Q: The target is a HIT domain-containing protein from the Terrabacteria group: MDCLFCKMIKGDVPCKKIYEDDLVIGILDLYPDSDGHTLIIPKEHYEDLTKIPNELLIHINDVVKEIMPTLMDKMKAKSFSTRVNYGESQAIKHYHMHLLPNYHMKPVTIKQDEAYDILKDVFKSN

The starting nanobody, numbered sequentially, is: QVQLVESGGGLVQAGDSLTLSCAASGRTSSLKAMGWFRQHPGKEREFVASIYLSSGITYYADSVKGRFTISRDDVKNMVYLQMNSLKPEDTAVYYCAAALRLGSAREPDNYDYWGQGTQVTVSS

Backbone model:
């Protein structure tokens, strides 16, 4: 399979992972739209919203509920948005949810590497 | 604070079935996952099965897949491990565990609360 996210999950392509559990990873977006812009990506490949099982959507929302307060705190955010693209706006055809602290409320102020230094050990499960 | 109490262990013959139960009490509304681990004599605890409490998604160790089933009863705050086609190598102390975080449900270090354990012995 020629999927960038699948390659990242297998370890064949590097990524800045800040969260992982048995079902999903959380990585920083390479070109962030807000400080701490994160992608939640299921380890199993589902092309888009119409393909992913509902149970996994529940799990992804649970992950967001668990990490959002700390992600906002570390990015000094006072607002939080999630976004799921479908169709032409979905650049990589592997379902993923965007987490966007302060989206459209504040400009991006730190690079991906700086966000990673802040977040890399924050959500580790051991 | 959460307390976990296992029951249902015992001595059985190879090929038999057994159901373990885990009762959770206390502030259980904050739990995200529950699972079963086992410890063979002289070995570290190993993962058996887990369930994410909100989504219901389950995960099994390869050694038990197809033979064991984890399930839950949210009303009673109970988690069960149905063990079928038991083998002598399943002999171990079985522990119920519960986690406050989603994390890796296969890793013992992700779990915040542990039961006392219940012995399962499978004779050939």
């Amino acid at each position: 399979m020629d999927c960038l996210f699948c390659k990242m999950i297998k370890g064949d392509v590097p990524c800045k992972k800040i969260y992982e559990d048995d079902l999903v990873i959380g990585i920083l977006d390479l070109y962030p739209d807000s400080d701490g812009h994160t992608l939640i990506i299921p380890k199993e490949h589902y092309e888009d919203l119409t393909k992913i099982p509902n149970e996994l959507l529940i799990h992804i929302n649970d992950v967001v509920k668990e990490i959002m307060p700390t992600l906002m705190d570390k990015m000094k955010a006072k607002s939080f948005s999630t976004r799921v693209n479908y169709g032409e706006s979905q650049a990589i055809k592997h379902y993923h949810m965007h987490l966007l602290p302060n989206y459209h409320m504040k400009p991006v102020t730190i690079k991906q590497d700086e966000a990673y230094d802040i977040l890399k050990d924050v959500f580790k499960s051991n | 604070q959460v307390q976990l109490v296992e029951s249902g262990g015992g001595l059985v013959q190879a090929g038999d079935s057994l159901t373990l139960s885990c009762a959770a009490s206390g502030r259980t509304s904050s739990l995200k996952a529950m699972g079963w681990f086992r410890q063979h004599p002289g070995k570290e605890r190993e993962f058996v099965a887990s369930i994410y409490l909100s989504s219901g998604i389950t995960y099994y160790a390869d050694s038990v897949k197809g033979r064991f089933t984890i399930s839950r009863d949210d009303v009673k705050n109970m988690v069960y491990l149905q063990m079928n086609s038991l083998k002598p190598e399943d002999t171990a102390v079985y522990y119920c565990a519960a986690a406050l975080r989603l994390g890796s449900a296969r890793e013992p270090d992700n779990y915040d609360y542990w039961g006392q354990g219940t012995q399962v012995t499978v004779s050939s």

A: All structures and outcomes here come from a prediction model, and real binding may differ.

Q: What does Y52->N/D109->T do to the nanobody?

A: Predicted binding is much weaker. Y52 in CDR2 rests against target L23 and H59, while D109 in CDR3 only grazes target N126. The mutant cannot be placed reliably. Losing the aromatic ring is a plausible cause, but the replacements are not separated.

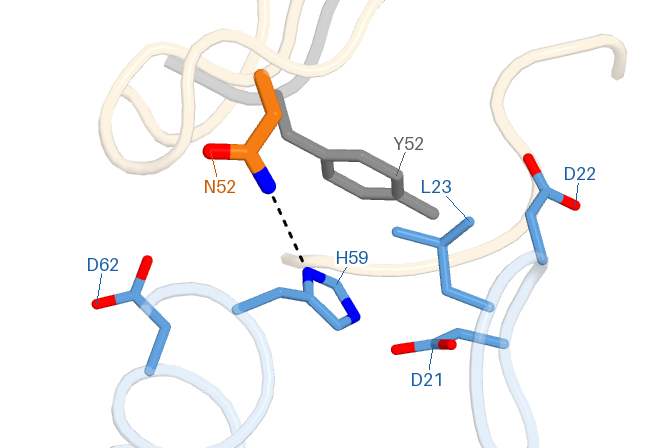
Binder Y52->N near target L23 and H59, with the old side chain gray, the new one orange and target residues blue. Throughout, dashed lines are the polar contacts of just the one model drawn; the text follows the consensus of the predictions, so the two can differ.

Q: What about K32->R in CDR1?

A: Predicted binding is essentially unchanged, so K32 stays. Either positive side chain only brushes target E66.

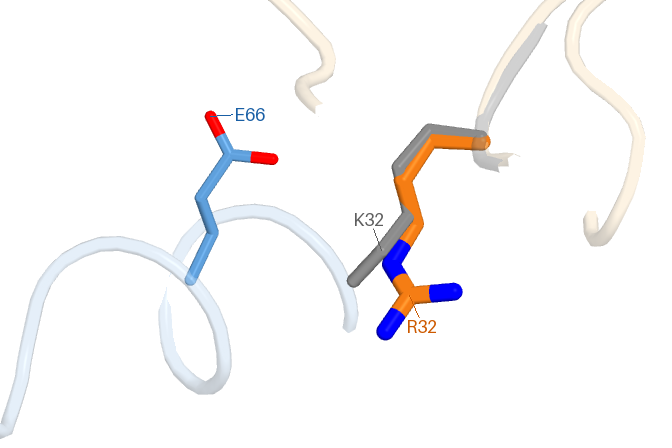
Binder K32->R with target E66.

Q: And G103->R/A105->R in CDR3?

A: Predicted binding is stronger, making this the best design so far. G103 only skims target Y19 through D22. R103 forms a salt bridge with target E66, lies against F123 and S125, and hydrogen-bonds to the F123 backbone. Binder position 105 keeps its backbone hydrogen bond to target D22. Positive charge may suit this acidic surface, though neither replacement can be credited alone.

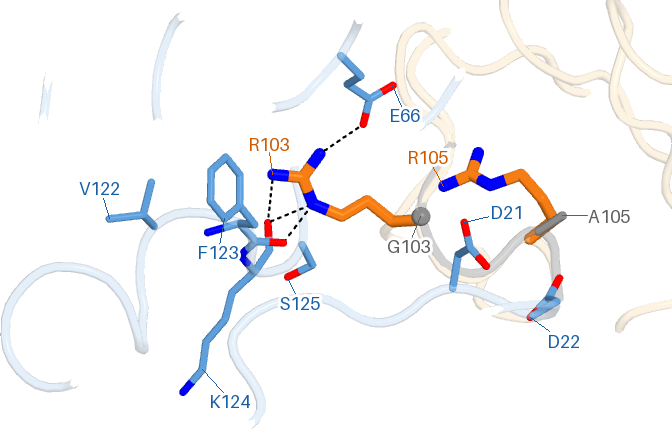
Binder G103->R/A105->R with target D22, E66, F123 and S125.

Q: Building on that, how does I57->W/R101->T fare?

A: It is inferior by the score and is dropped. Binder I57 nestles against target L23, E55 and L56, while R101 lightly touches target E66 and N126. No dependable arrangement emerges for the mutant. Tryptophan may be too bulky, or the lost charge may matter.

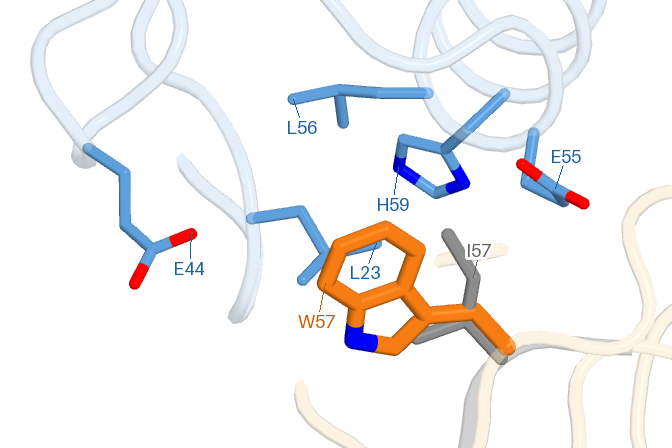
Binder I57->W with target L23, E55 and L56.

Q: What happens with R105->V?

A: It is predicted to be harmless, but is not kept. Both residues bond to target D22 through their backbone, which probably explains the tolerance. Elsewhere, binder K32 gains a salt bridge to target D62, and binder L102 a backbone hydrogen bond to target Y19, without net benefit.

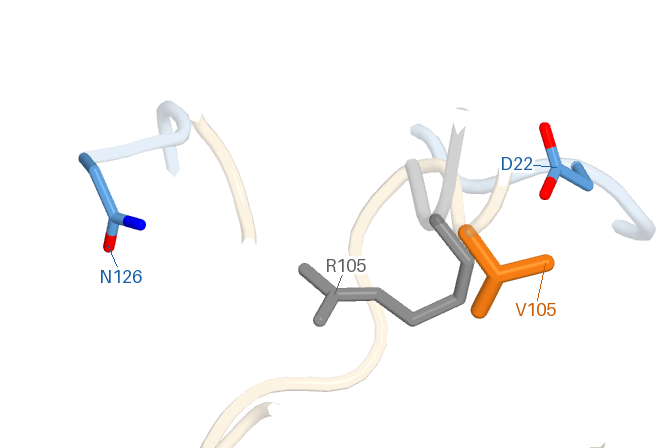
Binder R105->V with target D22 and N126.

Q: How about L102->Y/D112->Y?

A: Predicted binding is reduced. Binder L102 sits on the target helix at D62, V63 and E66, its backbone hydrogen-bonded to E66. Tyrosine reaches target H59 but loses V63 and that bond. Binder position 112 loses its faint contact with target N126, and binder R106 its salt bridge to target D22. The ring may fit the helix poorly, though either replacement could be responsible.

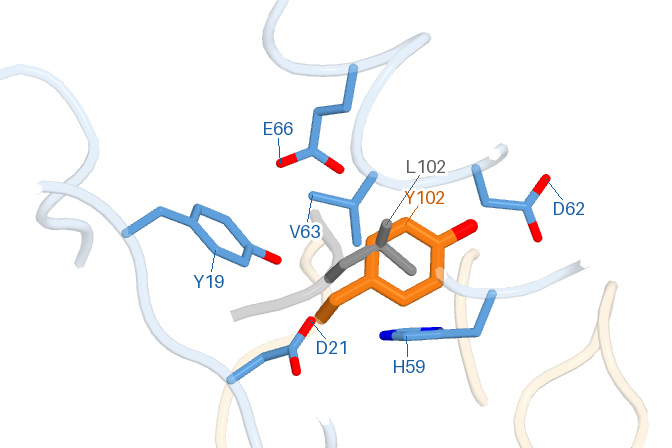
Binder L102->Y with target H59, D62, V63 and E66.

Q: And L102->K alone?

A: This is computed to be highly unfavorable. Leucine's seat on target D62, V63 and E66 gives way to an uncertain placement of the whole nanobody. Despite the nearby acids, the spot appears to prefer a hydrophobic side chain.

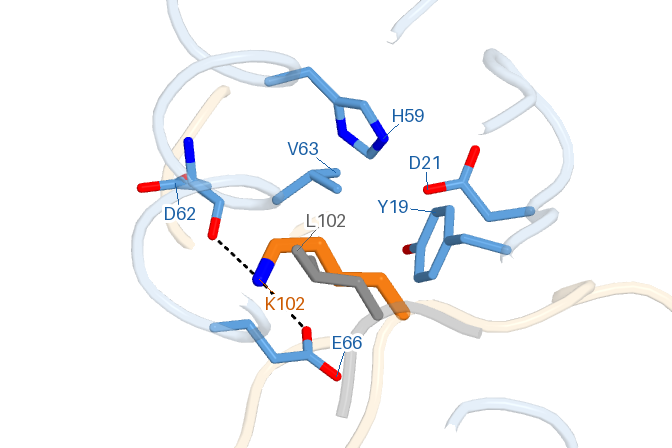
Binder L102->K with target D62, V63 and E66.

Q: What does Y52->F/Y59->H give?

A: Predicted binding is about the same, and both tyrosines stay. Binder F52 still covers target L23 and H59 but cannot hydrogen-bond to D22. The binder's new H59 touches target D22 and L23, without tyrosine's bond to the D22 backbone, and binder R106 loses its salt bridge to D22. At position 52, the ring seems more important than the hydroxyl.

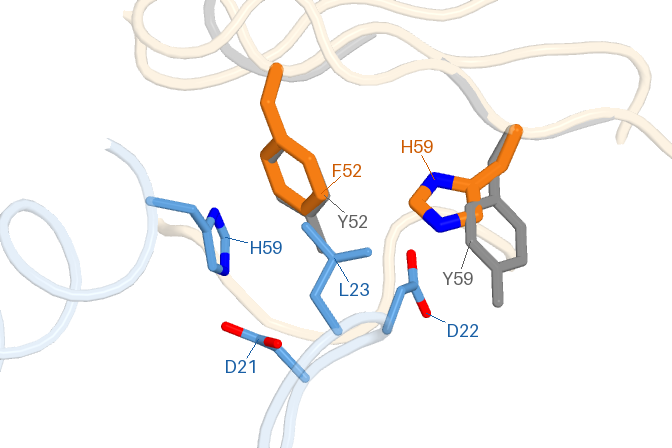
Binder Y52->F/Y59->H with target D22, L23 and H59.

Q: What about R105->K?

A: It is computed to be neutral and is not adopted. The backbone hydrogen bond to target D22 persists, as it does with valine.

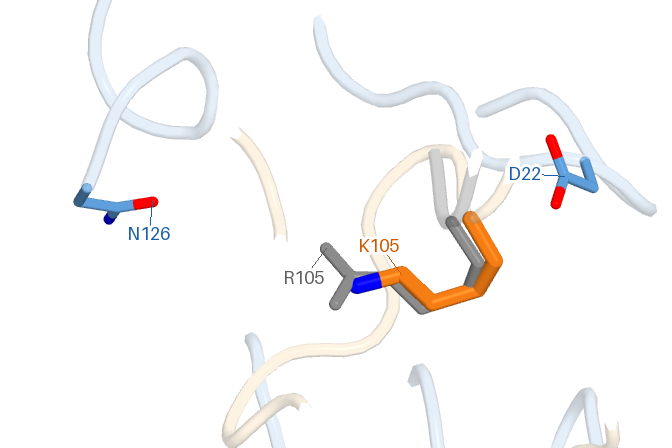
Binder R105->K with target D22 and N126.

Q: What does the reversal R103->G do?

A: Predicted binding is roughly unchanged, and R103 stays. Glycine gives up the salt bridge to target E66 and the hold on F123 and S125, leaving only glancing contacts, while binder Y52 gains a bond to the target's D22 backbone. Arginine's contacts look substantial but appear dispensable.

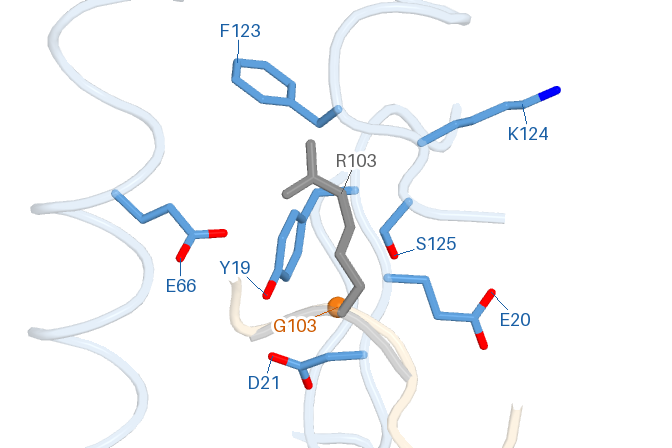
Binder R103->G with target E66, F123 and S125.

Q: And R101->L?

A: The mutant is level by the score, so R101 remains. Leucine leans on target E66, which arginine only brushes, while binder Y52 loses its hydrogen bond to target D22.

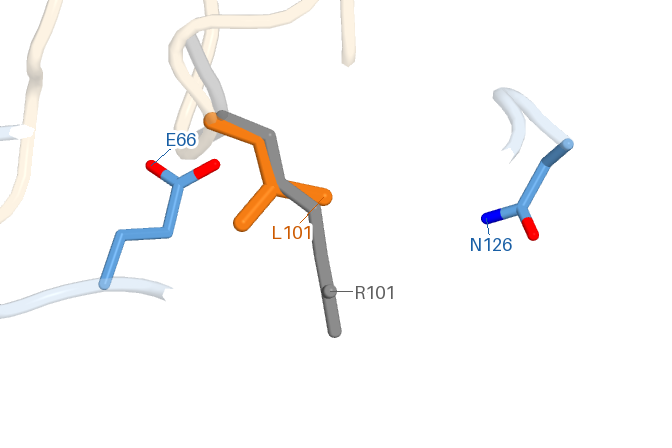
Binder R101->L with target E66 and N126.

Q: How does S55->A/E107->I fare?

A: Predicted binding is much stronger, and this becomes the best design so far. Binder A55 meets target I58 and H59, as serine does, and neither residue at binder position 107 contacts the target steadily. Binder Y52 now rests on target D22 and shifts its hydrogen bond to that residue's backbone, while binder D109 gains a backbone bond to target N126. Alanine may suit the hydrophobic I58, and removing glutamate may ease repulsion from the acidic target, but their shares are unknown.

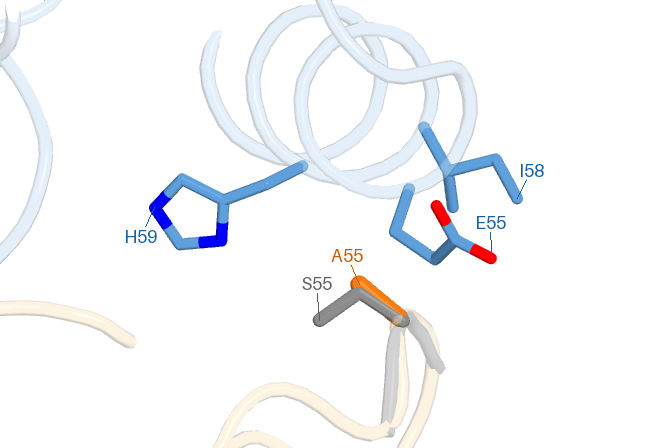
Binder S55->A with target E55, I58 and H59.

Q: From there, what does Y59->R do?

A: It is predicted to be helpful and joins the best design so far. Tyrosine hardly reaches target D22 in this design, whereas arginine lies against L23. Hydrogen bonding to target N126 passes from the binder's D109 backbone to its D112. Arginine's long chain may supply packing while adding charge near the acidic loop.

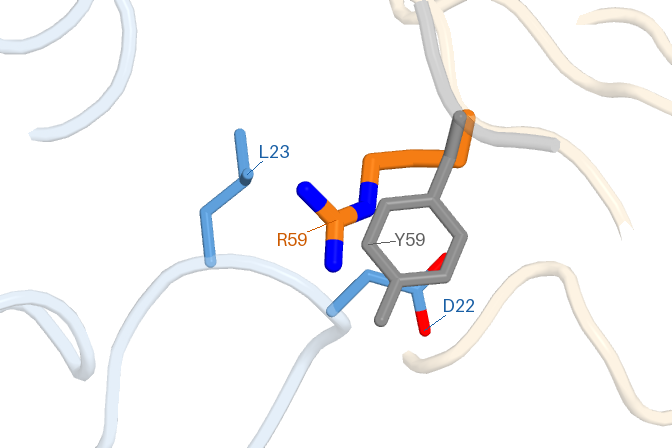
Binder Y59->R with target D22 and L23.

Q: What about I57->H/R103->S?

A: Predicted binding is sharply reduced. Beforehand, I57 contacts target L23 and E55, and R103 engages target Y19, E66 and F123; afterward, the model finds no trustworthy placement. Since position 103 tolerates glycine earlier, suspicion falls on the polar histidine, though that is an inference.

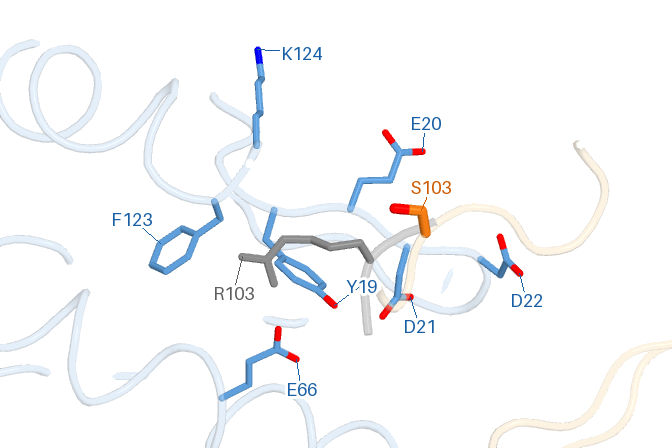
Binder R103->S with target Y19, E66 and F123.

Q: How does L102->K behave in this newer design?

A: It is far inferior by the score. Lysine forms salt bridges with target D62 and E66 and still touches H59 and V63, but leucine's backbone bond to E66 disappears. Binder R101 gains a salt bridge to target E66, while binder R103 loses its own, along with its contact on target Y19 and bond to F123. The new charge pairs apparently cannot replace leucine's fit.

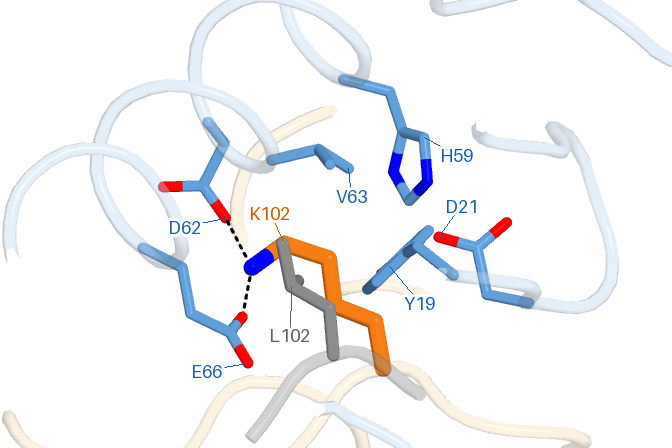
Binder L102->K with target H59, D62, V63 and E66.

Q: And L102->R?

A: Predicted binding is far weaker. Arginine pairs with target E66 and touches D62, but gives up leucine's packing on H59 and V63 and its backbone bond. Binder R101 also leaves target E66, and binder D112 loses its bond to target N126. Charge again seems a poor trade for hydrophobic contact.

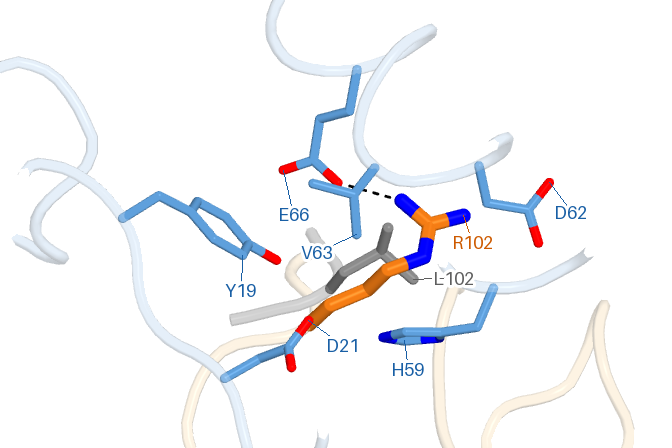
Binder L102->R with target H59, D62, V63 and E66.

Q: What happens with L102->V?

A: It is predicted to be very harmful. Valine keeps target H59, V63 and the backbone bond, but no longer packs against D62 or E66. Binder Y52 loses target D21 and moves its hydrogen bond off the D22 backbone, and binder R101 loses target N126. Hydrophobicity alone seems insufficient without leucine's reach.

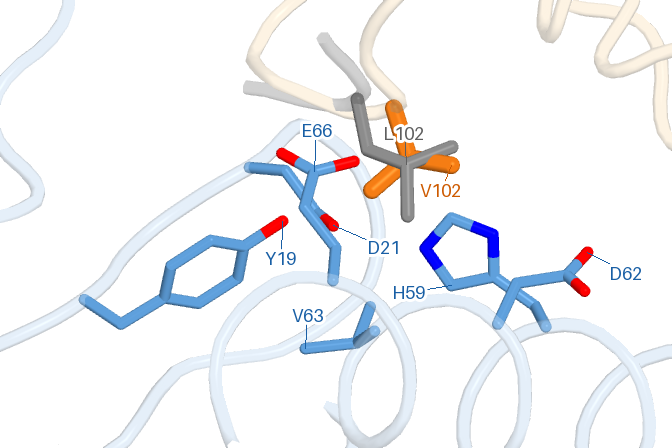
Binder L102->V with target H59, D62, V63 and E66.

Q: What does R103->G do in this background?

A: Predicted binding is about unchanged, so R103 is retained. Glycine trades arginine's contacts with target Y19, E66 and F123 for a backbone hydrogen bond to Y19. Binder I107 meets target N126 as binder R101 and D112 let go of it, and binder Y52 loses target D21. This part of the interface appears adaptable.

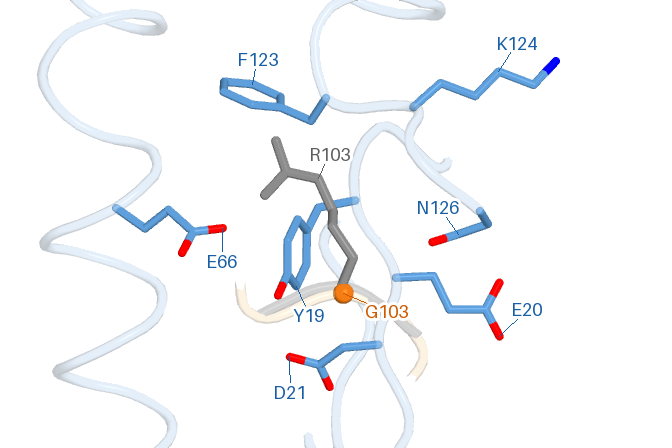
Binder R103->G with target Y19, E66, F123 and N126.

Q: Which design is best overall?

A: The one carrying S55->A/Y59->R/G103->R/A105->R/E107->I. Its interface is modelled confidently, and its predicted binding is much stronger than the starting nanobody's.

Its sequence is: QVQLVESGGGLVQAGDSLTLSCAASGRTSSLKAMGWFRQHPGKEREFVASIYLSAGITRYADSVKGRFTISRDDVKNMVYLQMNSLKPEDTAVYYCAAALRLRSRRIPDNYDYWGQGTQVTVSS

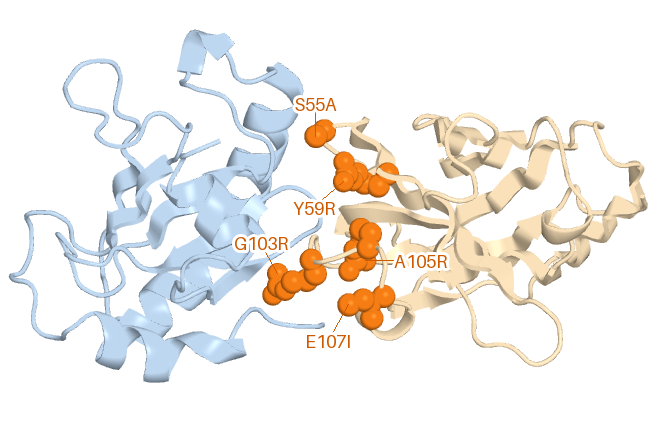
The final complex, with the target pale blue, the binder pale orange and side chains that differ from the start as orange spheres.

Q: What does this target want from a binder?

A: The predictions most clearly favor leucine at binder position 102, against the target helix at H59, D62, V63 and E66. In CDR2 they favor arginine at 59 on target L23. On evidence from paired replacements, they also favor an aromatic ring at 52 over target L23 and H59, isoleucine at 57 beside target L23 and E55, and alanine at 55 together with isoleucine at 107.

Binder S54 hydrogen-bonds to target D62, and binder S104 to target D22, but neither is varied. Arginines at binder positions 103 and 105 are favored as a pair, yet each is individually replaceable, with 105 bonding through its backbone.

The predictions argue against charged or shorter residues at 102 and, less certainly, against tyrosine there, rings at 57 or losing the ring at 52. On this acidic target, extra salt bridges do not appear to compensate for losing a well-fitted hydrophobic side chain.